# Redesigning a minibinder against a C_GCAxxG_C_C family protein

The target is a C_GCAxxG_C_C family protein from Porcincola intestinalis.

Target sequence: MSKYLERSKALRNDPNVHYNCAQAVLMAFCEEKGLSSQMAADLTANFGSGMRIGGVCGAMSGGLLVLGLYGISDTGTVMSYWKQFQQSHDGMTQCRDLLRVNAEKGAPKKQHCDNMVYEAVRLTENLLRDAGKIA

Starting binder: SEEERRESERNLHKYRIALVEIMEALMDNGIPVNNEIDRTLYQEEEKVLQAAKKGLTKAELKAAIERLIRLIREAVKRQMAQ

Folding the sequences together gives this model.
Amino acid sequence: MSKYLERSKALRNDPNVHYNCAQAVLMAFCEEKGLSSQMAADLTANFGSGMRIGGVCGAMSGGLLVLGLYGISDTGTVMSYWKQFQQSHDGMTQCRDLLRVNAEKGAPKKQHCDNMVYEAVRLTENLLRDAGKIA
Amino acid sequence: SEEERRESERNLHKYRIALVEIMEALMDNGIPVNNEIDRTLYQEEEKVLQAAKKGLTKAELKAAIERLIRLIREAVKRQMAQ
Repeated sequence: MSKYLERSKALRNDPNVHYNCAQAVLMAFCEEKGLSSQMAADLTANFGSGMRIGGVCGAMSGGLLVLGLYGISDTGTVMSYWKQFQQSHDGMTQCRDLLRVNAEKGAPKKQHCDNMVYEAVRLTENLLRDAGKIA
Repeated sequence: SEEERRESERNLHKYRIALVEIMEALMDNGIPVNNEIDRTLYQEEEKVLQAAKKGLTKAELKAAIERLIRLIREAVKRQMAQ
């Protein structure tokens, strides 16, 4: 298990603080690039629950923030990022839609959201490694 | 019993749908979801999951939904007061 995945799991299982999906993704990487955990949490506070209104999944948004933090903004990498998520989720990117489908499948909300965080961390980590940004 | 376990699973599923419907109602009415509301949703779902392992009845399902609505309404009031 990578250190980034371990960090995201610790954040999502914190007994005292509920970190939203975007927070858990960005905060798993942030200090490595000199962004404090407090600032990372503040920057992503309004990105939970699809920007608080059921929009784009917070885990997906968080991964984009991590890519940007490591200096990755080229169109090809961003297209690959979205393609992989869309392939895994029947083309859905909106928190509202993902949550509805998950509930209809009989799975708990917390499990879904945690799995989205962990998926975003793994995908982002792979893209960072492929770009030579991490070991 | 097996029948009680299957009823409990059906009731748990109904709770999960009700939970999503509450979220959709907030979104449809322009009420942003903050971390307190989100935490409330999954903490209450965890309680119902634990209850379902012991056999979740229709009466317990109804009470759990009513409790969730009350807690979310209170959390929304707190959000709006800020």

All structures and outcomes below are model predictions, and none has been checked by experiment.

## Trial 1: M27W and R39W

M27, on the binder's first helix, lay against target I53, G54 and R96, while R39, on its second helix, touched target H18. With tryptophan at both positions, predicted affinity rose sharply, and this design became the baseline.

W27 kept the methionine's contacts and added a hydrogen bond to the backbone of target R52, while W39 stayed against H18. The broad rings probably covered more surface, though either substitution could have supplied most of the gain.

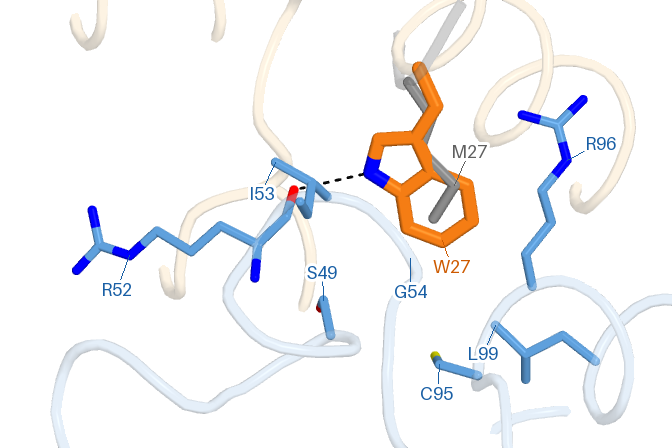
M27W beside target R52, I53, G54 and R96, with the old side chain in gray, the new one in orange and target residues in blue. These views use one predicted model apiece and draw its polar contacts as dashes; a bond that most other predictions lack is treated as absent in the text.

## Trial 2: H13R and V33I

H13, on the first helix, touched target E104. V33, in the following loop, rested on target S49 and formed a backbone-to-backbone hydrogen bond with target R52. Predicted affinity hardly moved, so the baseline stayed.

R13 reached the backbone of E104 and touched target G106. I33 kept the valine's contacts and bonded further to R52 through its backbone, which needs no particular side chain.

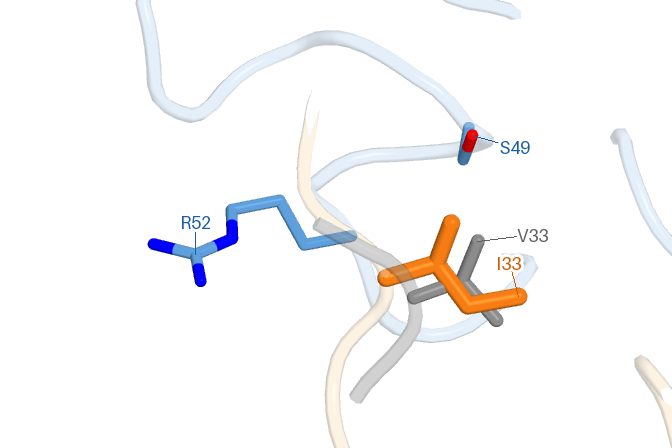
V33I with target S49 and R52.

## Trial 3: Y42K and L49V

Both substitutions fell on the second helix, where Y42 leaned on target K110 and L49 had no lasting target contact. The variant was a poorer predicted binder and was dropped.

K42 touched target H18, K110 and C113, but brought its positive charge near target R12 and K109. Repulsion is a plausible cause, although V49, still clear of the target, may have contributed because valine suits helices less well than leucine.

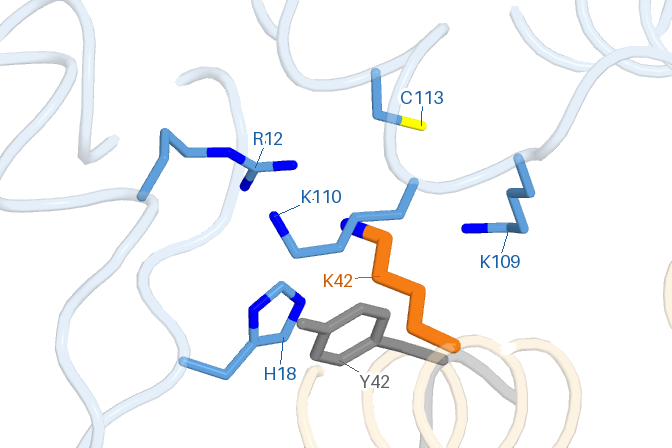
Y42K among target R12, H18, K109, K110 and C113.

## Trial 4: L19W and D28Y

On the first helix, L19 grazed target K109 and D28 formed a salt bridge with target R96. This pair came out behind in the prediction and was discarded.

W19 settled against target L99 and K109, but Y28 made no steady contact, and binder I17 and V20 lost touch with target A103. The missing salt bridge, or a helix nudged by the bulky tryptophan, could explain the decline.

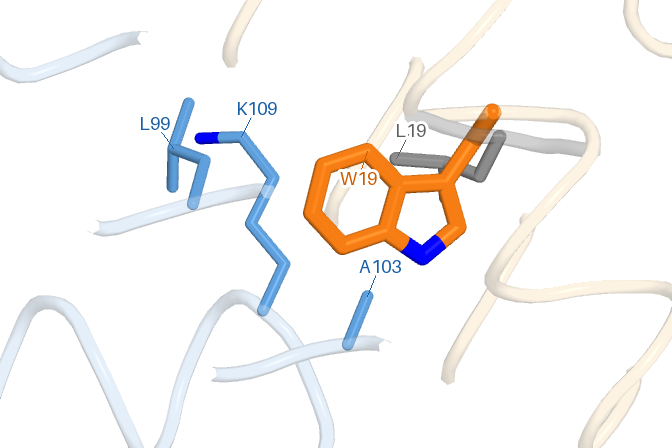
L19W with target L99, A103 and K109.

## Trial 5: W27V and E45Q

W27 covered target I53, G54 and R96 and bonded to the R52 backbone. E45, on the second helix, touched target P108 and bonded to the K109 backbone. Predicted affinity fell, leaving the baseline in place.

V27 lost both G54 and the hydrogen bond, whereas Q45 kept the glutamate's contacts. Valine may have been too small for the site, but removing a negative charge near the target's lysines could also have hurt.

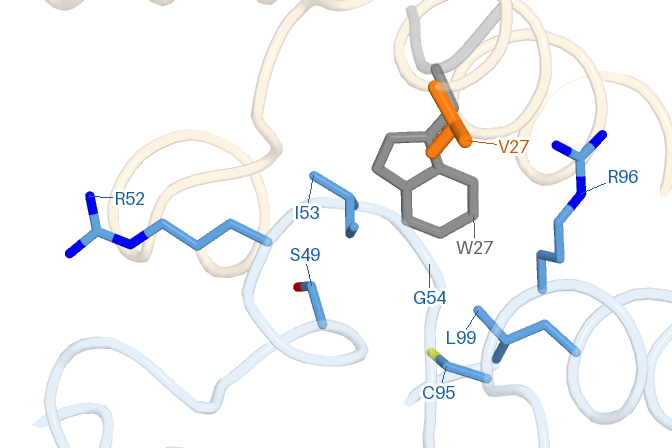
W27V with target R52, I53, G54 and R96.

## Trial 6: W27M and R67E

Methionine returned in place of W27 at the target's R52–G54 loop, and R67, on the third helix and away from the target, became glutamate. The combination was predicted to be harmful and was not kept.

M27 still touched target I53, G54 and R96 but could not bond to R52, and E67 made no steady contact. This hinted that W27 had contributed in the first trial, though the charge reversal might have affected the binder itself.

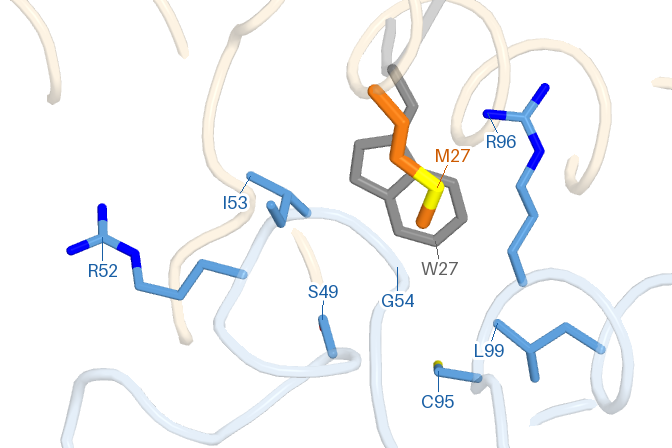
W27M with target R52, I53, G54 and R96.

## Trial 7: N35T and E45M

N35, on the second helix, lay against target H18 and bonded to its backbone, while E45 held target P108 and the K109 backbone. The baseline remained, as this variant came out behind in the prediction.

T35 only brushed H18, and M45 only brushed P108. Both hydrogen bonds were gone, which probably loosened the helix at two separate points.

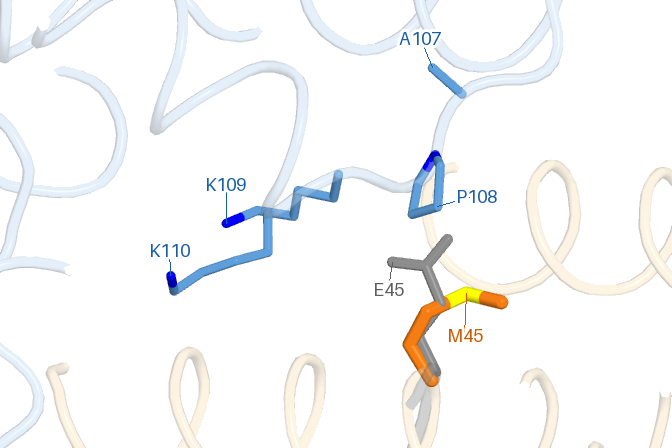
E45M with target A107, P108, K109 and K110.

## Trial 8: W27L and Y42D

Leucine replaced W27 at the target's R52–G54 loop, and aspartate replaced Y42, which rested on target K110. Together they were predicted to be harmless but no improvement, and neither was adopted here.

L27 retained only target I53 and R96. D42 kept K110 and formed a salt bridge with target K109. A gain at position 42 may have offset a loss at 27, or both effects may have been small.

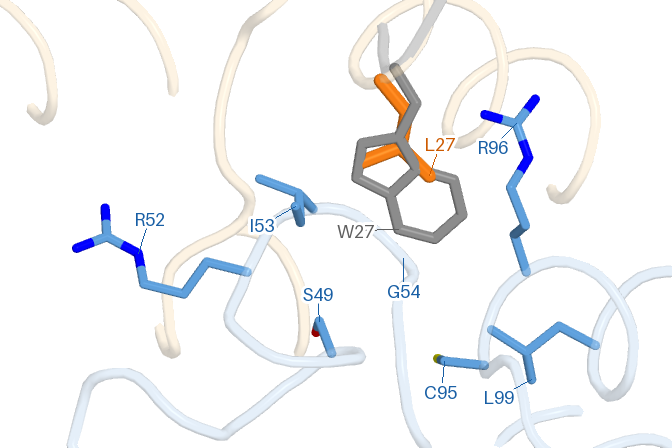
W27L with target R52, I53, G54 and R96.

## Trial 9: Y42D and L49E

Y42, beside target K110, again became aspartate, while L49, which had no lasting target contact, became glutamate. The result was a better predicted binder, and both substitutions entered the baseline.

D42 again paired with target K109, and E49 grazed target P108. Binder N35 traded its bond to the target H18 backbone for bonds to target N20 and Q23. Added negative charge likely suited this lysine-bearing surface, consistent with the decline seen with K42, although neither substitution was tested alone.

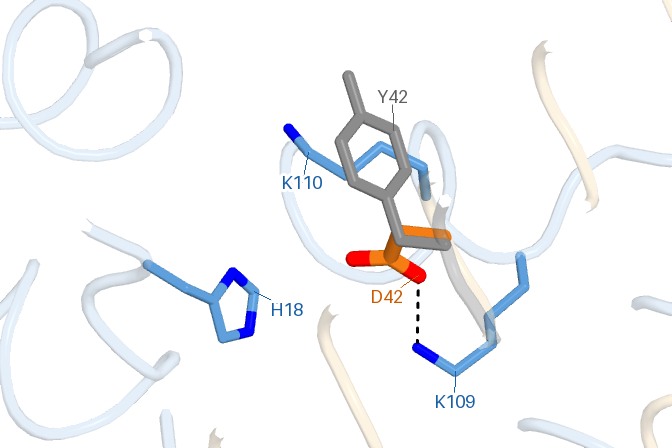
Y42D with target H18, K109 and K110.

## Trial 10: E21H and V33T

E21, on the first helix, skimmed target R100, and V33 sat against target S49 with its backbone bonded to R52. The prediction was essentially level, and the baseline stood.

H21 remained peripheral. T33 gave up S49 but added hydrogen bonding to R52, perhaps an even exchange of packing for polar contact.

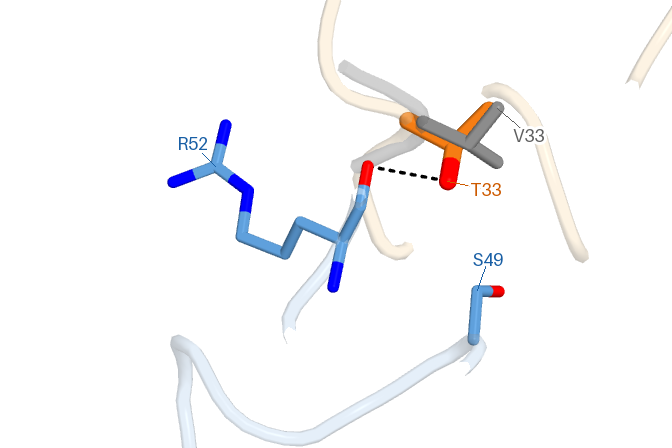
V33T with target S49 and R52.

## Trial 11: I17R and W27L

I17, on the first helix, touched target A103 and E104, while W27 spanned the target's R52–G54 loop and R96. The substitutions were predicted to be harmless, without earning a place in the baseline.

R17 kept only A103, and L27 kept I53 and R96. The contacts do not explain why these losses cost so little, but the tryptophan's hydrogen bond appeared dispensable.

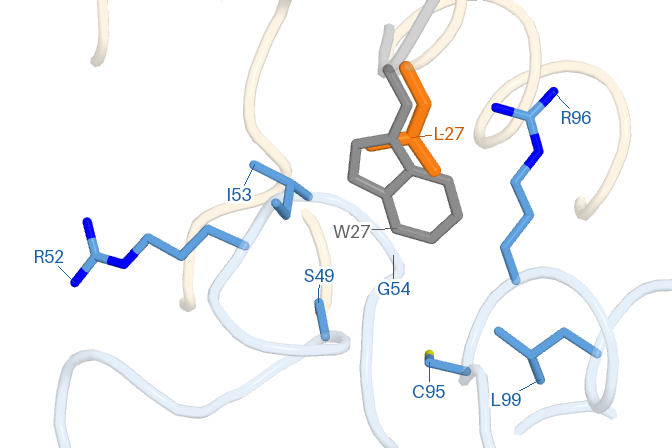
W27L with target R52, I53, G54 and R96.

## Trial 12: W27F and P32H

Phenylalanine replaced W27 at the target's R52–G54 loop, and histidine replaced P32, a binder loop residue lying against target R52. Predicted affinity held steady, as did the baseline.

F27 covered target I53, G54 and R96 without the hydrogen bond, and H32 still touched R52. Side-chain shape and packing therefore seemed to matter more at position 27 than that bond.

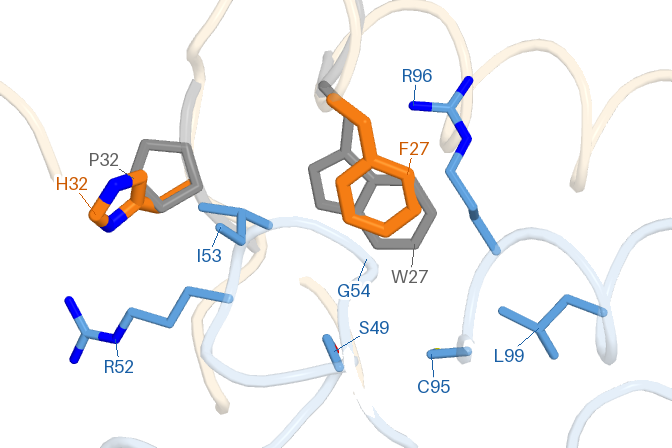
W27F and P32H with target R52, I53, G54 and R96.

## Trial 13: H13K and D38T

H13 now touched target G106. D38, on the second helix, lay against and bonded to target H18, and formed a salt bridge with K109. The variant came out neither ahead nor behind in the prediction and was set aside.

K13 added a bond to the target E104 backbone, while T38 kept only the H18 hydrogen bond. Binder D42, also paired with K109, may have made the lost bridge expendable.

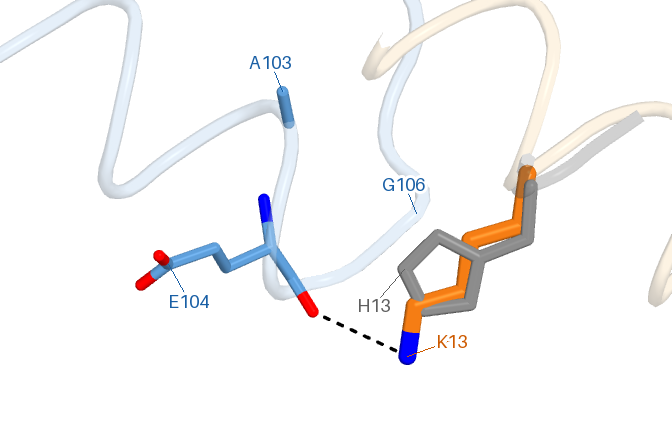
H13K with target A103, E104 and G106.

## Trial 14: N34I and Q79E

N34, in the binder's loop, grazed target R52, and Q79, on the third helix, hydrogen-bonded to it. Neither substitution was retained, as predicted affinity stayed about the same.

I34 remained marginal, and E79 made no steady contact despite carrying the opposite charge to R52. The glutamine's bond was probably a minor contributor.

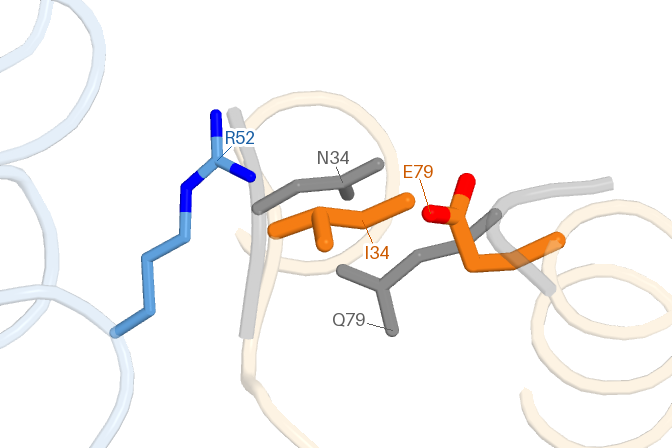
N34I and Q79E with target R52.

## Trial 15: E24W and D38E

E24, on the first helix, touched target R96 and formed a salt bridge with R100, while D38 engaged target H18 and K109. This pair was predicted to be harmless, and the baseline was unchanged.

W24 lay against both arginines and bonded to the R96 backbone, while binder E21 took over the bridge to R100. E38 kept H18 but swapped K109 for a bond to target S49. These exchanges may have balanced out.

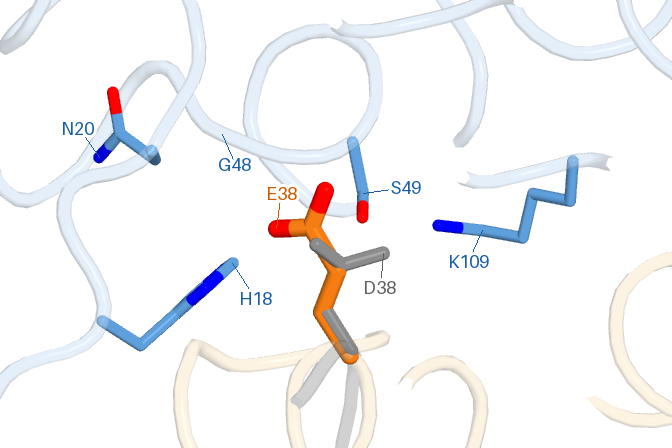
D38E with target H18, N20, G48, S49 and K109.

## Trial 16: R16K and E24D

R16, on the first helix, bonded to the target G106 backbone and touched A107 and P108, while E24 met target R96 and R100. Predicted affinity showed no real change, so the baseline was kept.

K16 preserved the arginine's contacts, and D24 formed salt bridges with both R96 and R100. Each substitution conserved charge, which likely explains the tolerance.

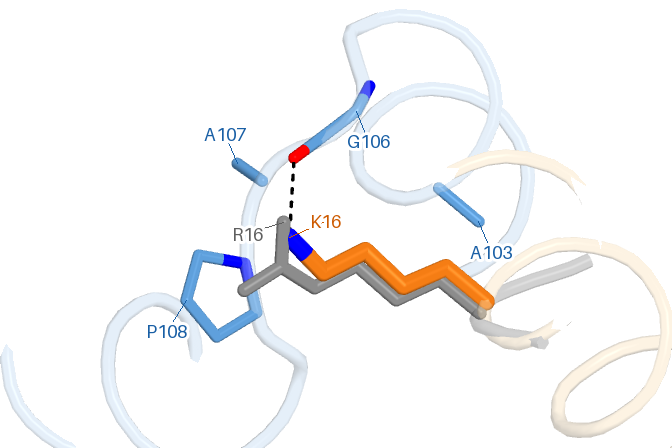
R16K with target A103, G106, A107 and P108.

## The final design

The best design came from trial 9 and carried M27W, R39W, Y42D and L49E. It was a far better predicted binder than the start, with a confidently modelled interface.

Final binder: SEEERRESERNLHKYRIALVEIMEALWDNGIPVNNEIDWTLDQEEEKVEQAAKKGLTKAELKAAIERLIRLIREAVKRQMAQ

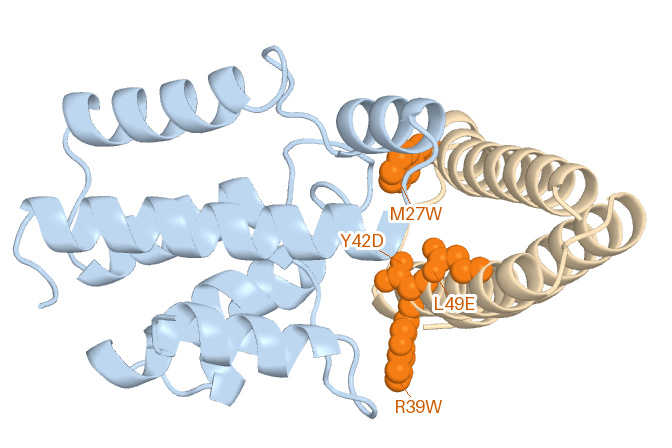
The whole final complex, with the target in pale blue, the binder in pale orange and side chains that differ from the start as orange spheres.

## What this target wants from a binder

On the binder's first helix, the predictions favor tryptophan at position 27, against target I53, G54 and R96. Phenylalanine and leucine were tolerated, whereas variants with valine or methionine fell behind. Nonpolar V20 and M23 covered target L99, and D28 and E24 paired with target R96 and R100, though position 24 also accepted tryptophan. In the loop, position 33 held target R52 through its backbone and accepted valine, isoleucine or threonine.

On the second helix, the predictions favor W39 against target N16, V17 and H18, hydrogen-bonding side chains at 35, 38 and 45, and negative charge at 42, 45 and 49, toward the target's P108–K110 stretch.

They argue against lysine at 42, against giving up the hydrogen bonds at 35 and 45, and against bulky aromatics at 19 and 28 together. Because substitutions always came in pairs, each single-position preference remains an inference.